The target is a DUF1876 domain-containing protein from Mycobacterium.

Target sequence: MTTIPDNIAPVHAPPDAIEVHDWVPRGEGLAVRVFDGTVREAAGFTIQVGGVQHENGTCRRWVGIEAAGRTVGATMEPESIRQLSAALSAAADEIEARR

Starting antibody Fv, numbered sequentially along each chain (H: marks heavy, L: light; unprefixed residues are the target's): VH: QVQLVESGGGVVQPGRSLRLSCAASGFISIFNDMHWVRQAPGKGLEWVAVIYLMHGLSYYADSVKGRFTISRDNSKNTLYLQMNSLRAEDTAVYYCAREGRTKTLRRLGLDIWGQGTMVTVSS VL: DIQMTQSPSTLSASVGDRVTITCRASQSVSSYLAWYQQKPGKAPKLLIYKASSLQSGVPLRFSGSGSGTEFTLTISSLQPDDFATYYCQQLYSGYTFGQGTKVEIK

Co-folded model of the target and the binder:
């Protein structure tokens, strides 16, 4: 019986994680685990937070977005997400200004 | 209805490379992890690799680490398995498979499989 | 690696019999256990997920139970269509399959 070595010091799951996989090795014995955060649905889009947690407890997070059976974005960082949001808001304002 | 179709199998000499493709007839969500599983003639199932599409990470069986690479083309509905430094023991039917999930639950088994593609590694 | 051991390796039974296949994990896999049926020349088919949940389209005579390290697939009344090899797979860590159980009708 052998999995990833279990002598890694306990690392608490990310506080925002809904589900966490077990640790998996990355080459030279280092390990990471994937986790899923919240899912949001709006206007036919599905938006899911997800990330990875490293052995030292640090995390990286991003967003995946799907709509109408197509991937809109995978591994979107917060800056890219905010740029998209601002562009969508501006477009909506433009339309409303002509009413 | 998603259907998966593998291709790219064939007969190759040891030490050579081969790339397998897995084409989907429908949409493969980035929220569904994708796998390769193989079966040597007359033998059981052996898990080979997974790609966590949304997370951009991959994980491999020890028997193939460093030799095989699972990937997806974001512009295509296609999964790949690049197989380098092939050995006789890599001879198998190779299946691609989708891991089932719900909105909140994952790891619900491999709910969609392709028909498989045969790889034979011999001198 | 978590090792998955199935028993028996081969089993013969008559139509109508209750058939039980067991799968044992070398360490706990919680409920992250799936069962598959495979017929010769075909891809495997998912029967049971999360140890005990029946996949859509699978006959009600199939059931799964267990958690942790011990799991059971039961066919309550064996039918001619159930000739196949059955595999368990853990999805807790490393996605390991059991070696398979071949079910033969006597």
């Amino acid at each position: 019986m052998t999995t990833i070595p279990d002598n890694i010091a306990p690392v608490h799951a990310p506080p925002d994680a809904i589900e966490v996989h077990d640790w998996v090795p990355r080459g030279e014995g280092l390990a990471v685990r994937v986790f899923d955060g919240t899912v949001r649905e709006a206007a036919g889009f599905t938006i899911q937070v997800g990330g990875v947690q490293h052995e030292n407890g640090t995390c990286r997070r991003w967003v995946g977005i799907e709509a109408a059976g197509r991937t809109v974005g995978a591994t979107m960082e917060p800056e890219s997400i905010r740029q998209l949001s601002a562009a969508l808001s501006a477009a909506a304002d433009e339309i409303e200004a002509r009413r | 209805q998603v259907q998966l179709v593998e291709s790219g199998g064939g007969v190759v000499q040891p030490g050579r490379s081969l790339r397998l493709s897995c084409a989907a007839s429908g949409f493969i969500s980035i929220f569904n992890d994708m796998h390769w599983v193989r079966q040597a003639p007359g033998k059981g199932l052996e898990w080979v690799a997974v790609i966590y599409l949304m997370h951009g990470l991959s994980y491999y069986a020890d028997s193939v680490k460093g030799r095989f690479t699972i990937s997806r083309d974001n512009s295509k509905n296609t999964l790949y398995l690049q197989m380098n430094s092939l050995r006789a023991e890599d001879t198998a039917v190779y299946y691609c498979a989708r891991e089932g999930r719900t909105k909140t639950l994952r790891r619900l088994g491999l709910d969609i499989w392709g028909q498989g593609t045969m790889v034979t590694v011999s001198s | 690696d978590i090792q998955m051991t199935q028993s028996p390796s081969t089993l013969s039974a008559s139509v109508g019999d209750r058939v039980t296949i067991t799968c044992r994990a070398s360490q706990s896999v919680s409920s992250y256990l799936a069962w598959y049926q495979q017929k010769p020349g075909k891809a495997p088919k998912l029967l049971i997920y999360k140890a005990s949940s029946l996949q859509s389209g699978v006959p009600l005579r199939f059931s799964g139970s267990g958690s942790g390290t011990e799991f059971t697939l039961t066919i309550s009344s064996l039918q001619p269509d159930d000739f196949a090899t059955y595999y368990c797979q853990q999805l807790y860590s490393g996605y390991t399959f059991g070696q398979g159980t071949k079910v033969e009708i006597k």

Nothing here is measured; every structure and every effect on binding is a computed prediction.

## Step 1: H:F31K

With H:F31K, predicted binding worsens sharply. The CDR-H1 phenylalanine lies across T46, Q48, G64 and E66 on the target's strands, whereas the lysine variant cannot be placed reliably. A flat ring probably covers the surface left open by G64 better than a flexible, charged chain can. The starting design remains the template, the best so far and the basis for the next replacement.

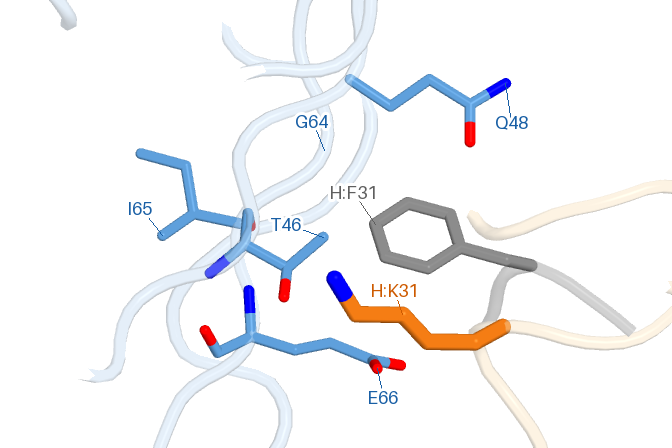
H:F31K laid onto the earlier pose near T46, Q48, G64 and E66, with the old side chain gray, the new one orange and target residues blue. In every panel, a dashed line is a polar contact in that particular model; the text counts only contacts that most of the models share.

## Step 2: H:Y59N

The H:Y59N variant is predicted to bind more tightly than the template. In CDR-H2, tyrosine rests against the loop residues V24 and P25; asparagine touches only V24. Elsewhere, H:L57 gains V34 and H:K103 gains E41, while H:R101 loses its salt bridge to D36 and H:R107 leaves H21. The smaller residue may let the binder settle differently, though this mixed exchange gives no clear cause. The replacement is carried forward.

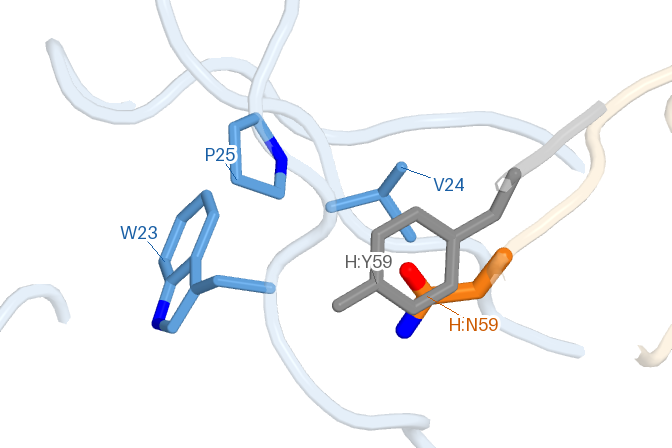
H:Y59N beside W23, V24 and P25.

## Step 3: H:H55Y

H:H55Y makes about as good a predicted binder as the template. Both rings at this CDR-H2 position contact V34, G51 and W62. Tyrosine adds V52 and T75, and trades hydrogen bonds to D36 and the F35 backbone for one to the G51 backbone. Neighbors shift too, with H:M54 exchanging Q48 for A74 and H:L57 losing V34. Gains and losses seem to cancel, and histidine stays.

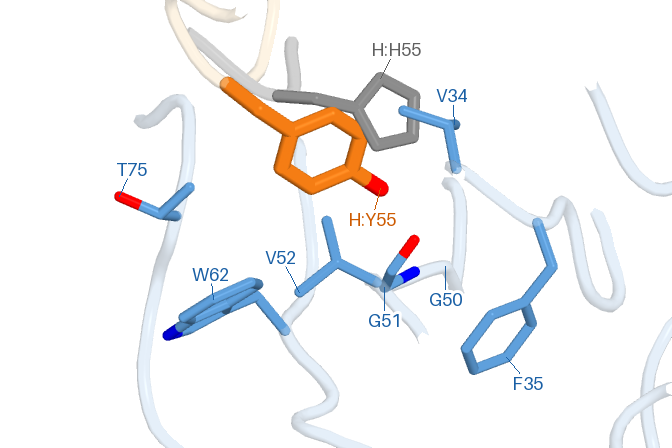
H:H55Y among V34, F35, G51, V52, W62 and T75.

## Step 4: H:K103N

Incorporating H:K103N is expected to boost affinity. The CDR-H3 lysine touches V39 and forms a salt bridge with E41; asparagine keeps V39 and hydrogen-bonds to E41 instead. A short amide may satisfy the carboxylate at less cost in flexibility and desolvation than a long, charged chain. This variant becomes the template.

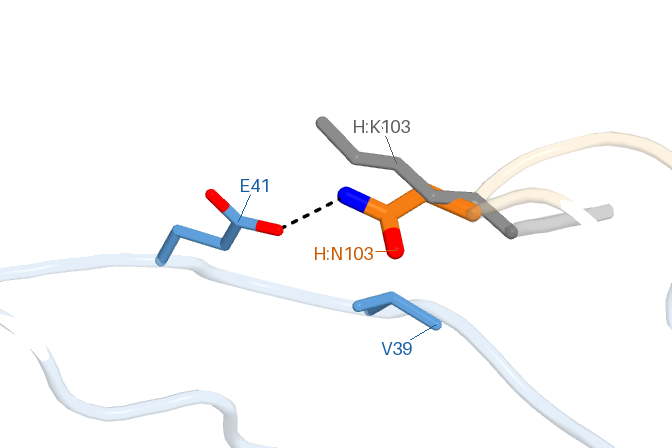
H:K103N with V39 and E41.

## Step 5: H:D33Q, H:M54Q and H:H55Y

When H:D33Q, H:M54Q and H:H55Y come together, modelled binding improves. H:33, in CDR-H1, only grazes H21 before and after. In CDR-H2, methionine lies against Q48, W62, V63 and G64, whereas glutamine moves to A74 and hydrogen-bonds to its backbone. H:Y55 again reaches V52 and T75. H:Y52 gains V24, while H:F31 loses T46, H:L57 loses V34 and H:N59 loses V24.

Tyrosine alone makes no appreciable difference in step 3, so it may need its new neighbors, but no single replacement can take the credit. All three enter the template.

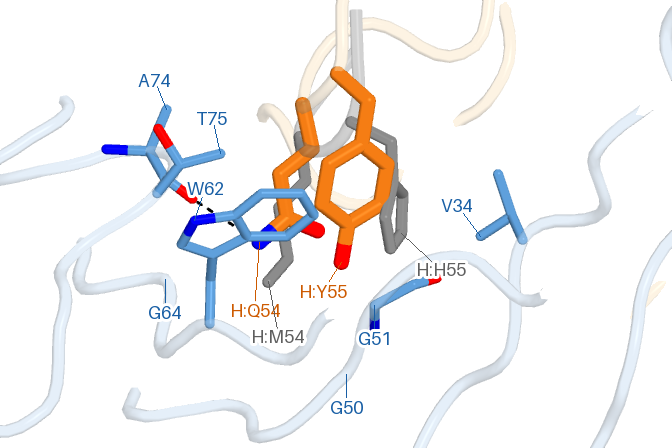
H:H55Y and H:M54Q near V34, G51, W62, G64, A74 and T75.

## Step 6: H:Y55R

The H:Y55R variant is predicted to bind far less tightly than the template. Tyrosine fits among V34, G51, V52, W62 and T75 and bonds to the G51 backbone; with arginine, no dependable binding arrangement emerges. This largely nonpolar patch is probably a poor home for a charge. Tyrosine is retained.

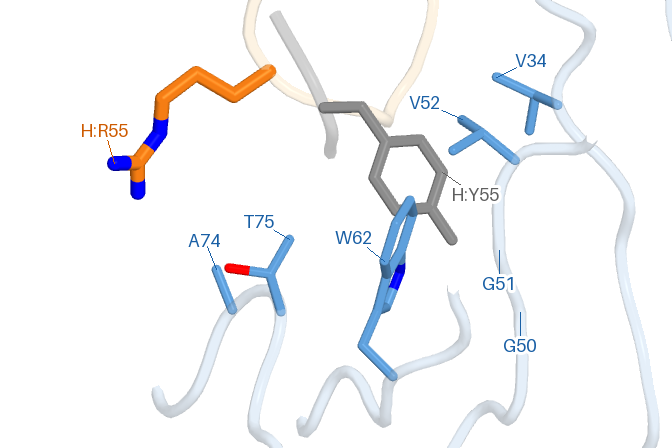
H:Y55R near V34, G51, V52, W62 and T75.

## Step 7: H:L57T

H:L57T gives a much worse predicted binder. The CDR-H2 leucine leans on R26 and V32, while threonine only brushes V32 and V34. The losses spread: H:Y52 leaves V24, and hydrogen bonds from L:Y32 to E19 and from L:S93 to D22 disappear. Leucine's nonpolar reach may help seat the whole Fv, and it stays.

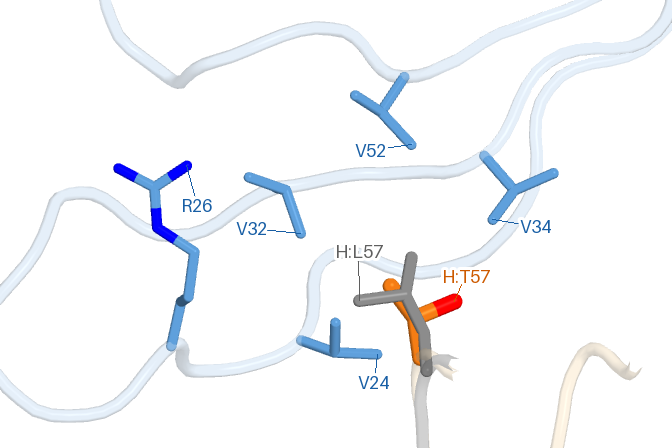
H:L57T with V24, R26, V32, V34 and V52.

## Step 8: L:G94S

Introducing L:G94S is expected to leave affinity about the same. This CDR-L3 position hydrogen-bonds to D22 through its backbone, which serine does just as glycine does. The hydroxyl adds no evident contact, and the template is unchanged.

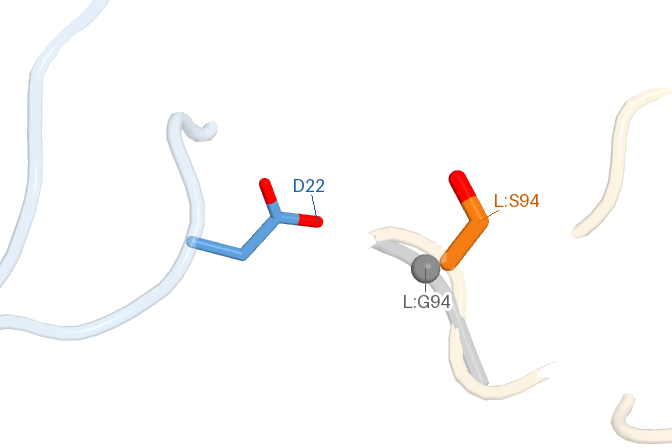
L:G94S beside D22.

## Step 9: H:I30R, H:Q33D and H:Y55H

With H:I30R, H:Q33D and H:Y55H combined, computed binding falls steeply. In the template, H:I30 of CDR-H1 nestles against E66, T71 and A74 and makes a backbone hydrogen bond to E66, H:Q33 skims H21, and H:Y55 fills the patch by W62. The variant has no trustworthy pose to compare. Arginine may fit badly in the isoleucine's place, but the blame cannot be divided among the three. None is kept.

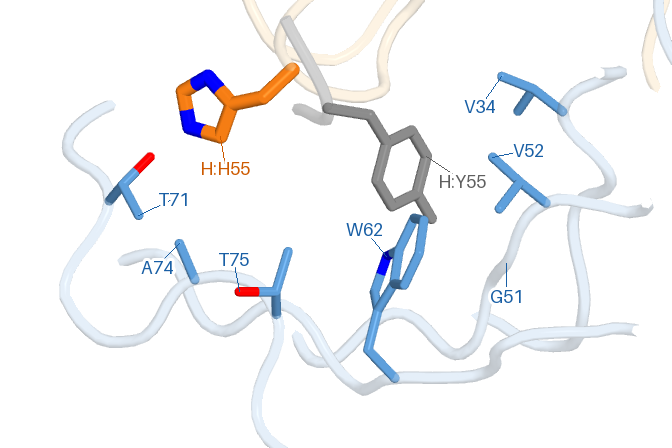
H:Y55H near V34, G51, V52, W62 and T75.

## Step 10: H:S58N

The H:S58N variant is modelled to bind about as tightly as the template. Serine and asparagine both make only glancing contact with V24, so this CDR-H2 position seems too peripheral for the swap to matter. Serine stays.

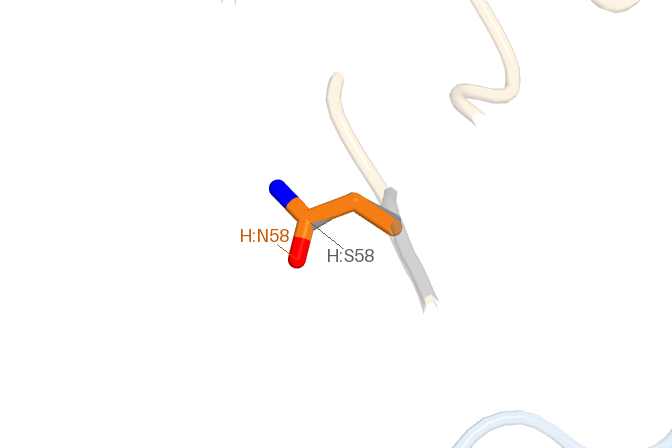
H:S58N, with no target residue close enough to be drawn.

## Step 11: L:Y92H

L:Y92H yields a predicted binder on a par with the template. The CDR-L3 tyrosine scarcely reaches D22, and histidine makes no consistent contact with the target. There is apparently little to lose here, and the replacement is not adopted.

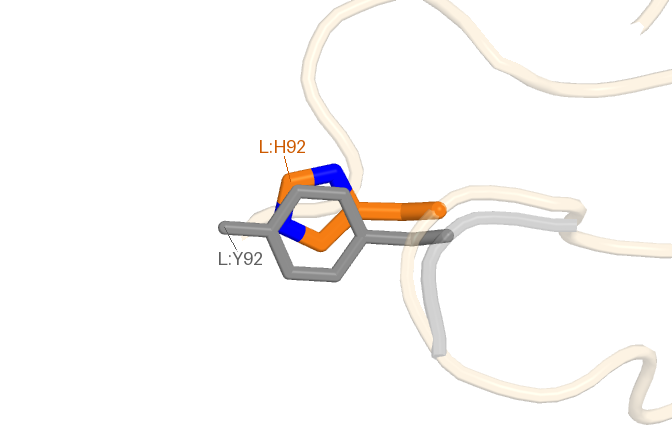
L:Y92H, with no target residue near enough to show.

## Step 12: H:Y55L

Incorporating H:Y55L is expected to reduce affinity. Leucine keeps W62 but gives up V34, G51, V52, T75 and the backbone hydrogen bond. H:F27 also loses R70, and H:Q54 no longer rests against A74. Hydrophobicity alone appears insufficient without tyrosine's length and hydroxyl. The template stands.

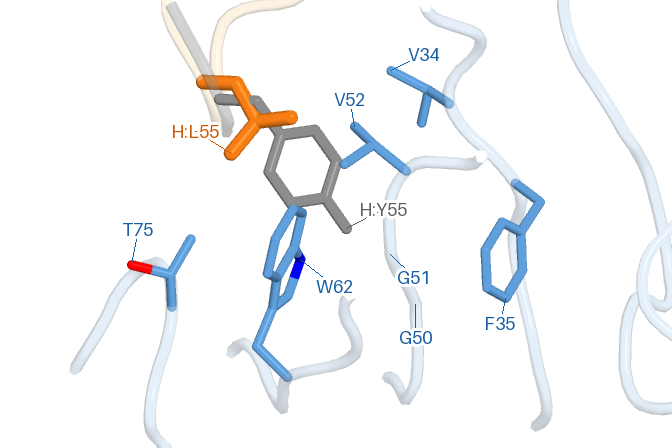
H:Y55L among V34, G51, V52, W62 and T75.

## Step 13: L:G94R

With L:G94R, predicted binding improves. The backbone hydrogen bond to D22 persists, and the only gain is indirect, as H:R107 returns to H21. A positive charge may suit the acidic surroundings of D22, which would fit serine's lack of effect, but no salt bridge appears and the contacts do not settle the cause. Arginine joins the template.

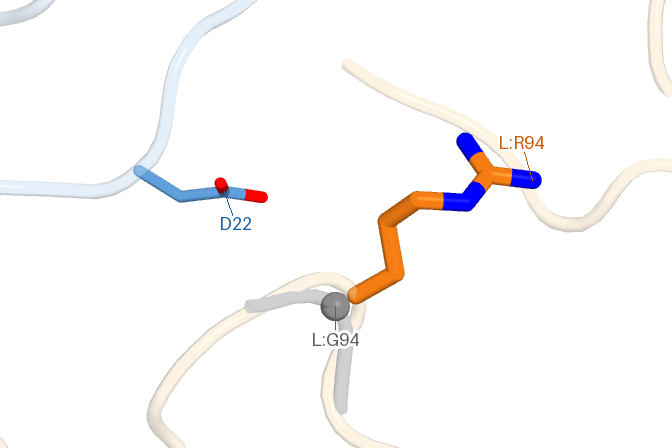
L:G94R beside D22.

## Step 14: H:Q33P

The H:Q33P variant is predicted to bind about as well as the template. Proline, like glutamine, just grazes H21, suggesting that the amide contributes little and that CDR-H1 tolerates the backbone restraint. Glutamine is retained.

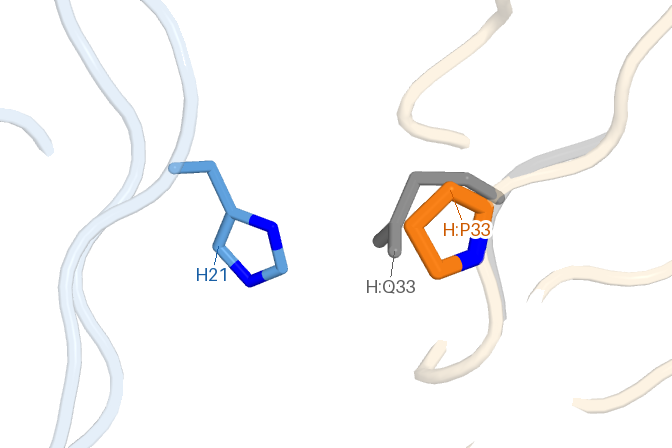
H:Q33P near H21.

## Step 15: H:Y55H

H:Y55H on its own makes a worse predicted binder. Of tyrosine's partners, histidine holds only W62, and the bond to G51 goes. H:F27 loses R70, H:Y52 loses V24 and H:N59 loses P25. The two rings are about equivalent in step 3, so the preference seems to depend on the replacements made since, perhaps the adjacent H:M54Q. Tyrosine stays.

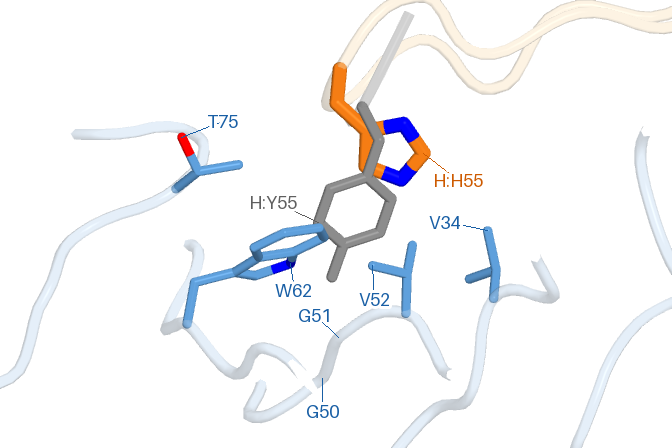
H:Y55H with V34, G51, V52, W62 and T75.

## Step 16: H:Y55S

Introducing H:Y55S is expected to lower affinity. Serine likewise touches only W62, while H:Y52 loses V24, H:N59 loses P25 and H:R106 loses H21. Its hydroxyl is presumably on too short a stem to stand in for tyrosine's, and the ring's surface is gone. The template is unchanged.

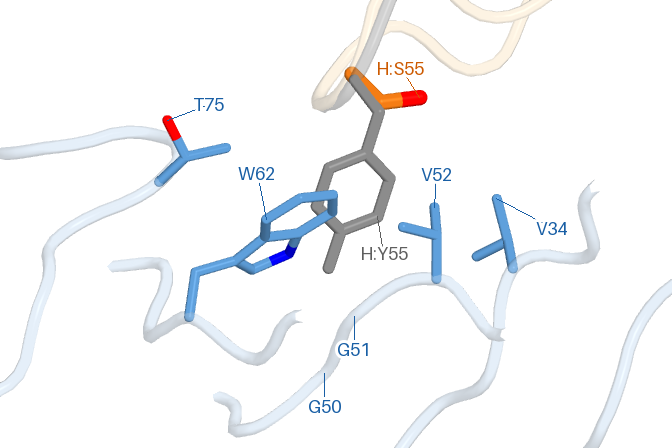
H:Y55S near V34, G51, V52, W62 and T75.

## The resulting design

The best design is the template from step 13, carrying H:D33Q, H:M54Q, H:H55Y, H:Y59N, H:K103N and L:G94R. Its interface is modelled with confidence, and it is predicted to bind far better than the start.

Final sequence: VH: QVQLVESGGGVVQPGRSLRLSCAASGFISIFNQMHWVRQAPGKGLEWVAVIYLQYGLSNYADSVKGRFTISRDNSKNTLYLQMNSLRAEDTAVYYCAREGRTNTLRRLGLDIWGQGTMVTVSS VL: DIQMTQSPSTLSASVGDRVTITCRASQSVSSYLAWYQQKPGKAPKLLIYKASSLQSGVPLRFSGSGSGTEFTLTISSLQPDDFATYYCQQLYSRYTFGQGTKVEIK

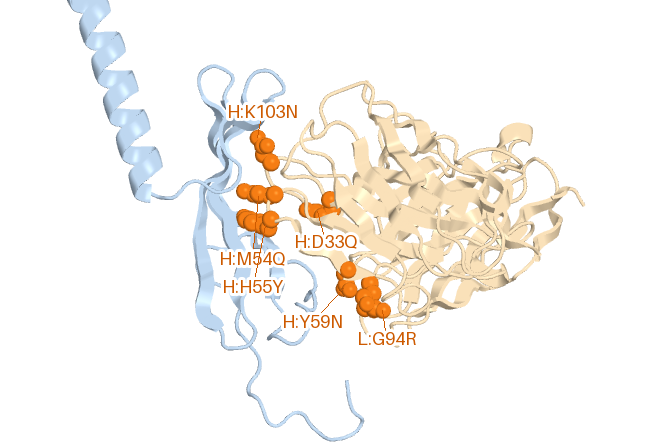
The whole final complex, with the target pale blue, the binder pale orange and side chains that differ from the start as orange spheres.

## What the target wants

The predictions favor large, uncharged side chains against the target's strands: phenylalanine at H:31 over Q48, G64 and E66, leucine at H:57 against V32, and tyrosine at H:55, spanning V34, V52 and W62 while bonding to the G51 backbone. Amides do well nearby, with H:N103 at E41, H:N59 by P25 and H:Q54 at A74, although the last is tested only in combination.

Along the acidic stretch, the models favor arginine at L:94, whose backbone holds D22. They also retain salt bridges from H:R106 to D36 and H:R107 to E19, and CDR-H1 contacts from H:F27, H:S29 and H:I30 around E66, though none of these is varied alone. H:33, H:58 and L:92 tolerate the single replacements tried.

The predictions argue most strongly against lysine at H:31, arginine at H:55, threonine at H:57 and the combination in step 9. Once the surrounding replacements are in place, they also disfavor shrinking H:Y55 to histidine, leucine or serine.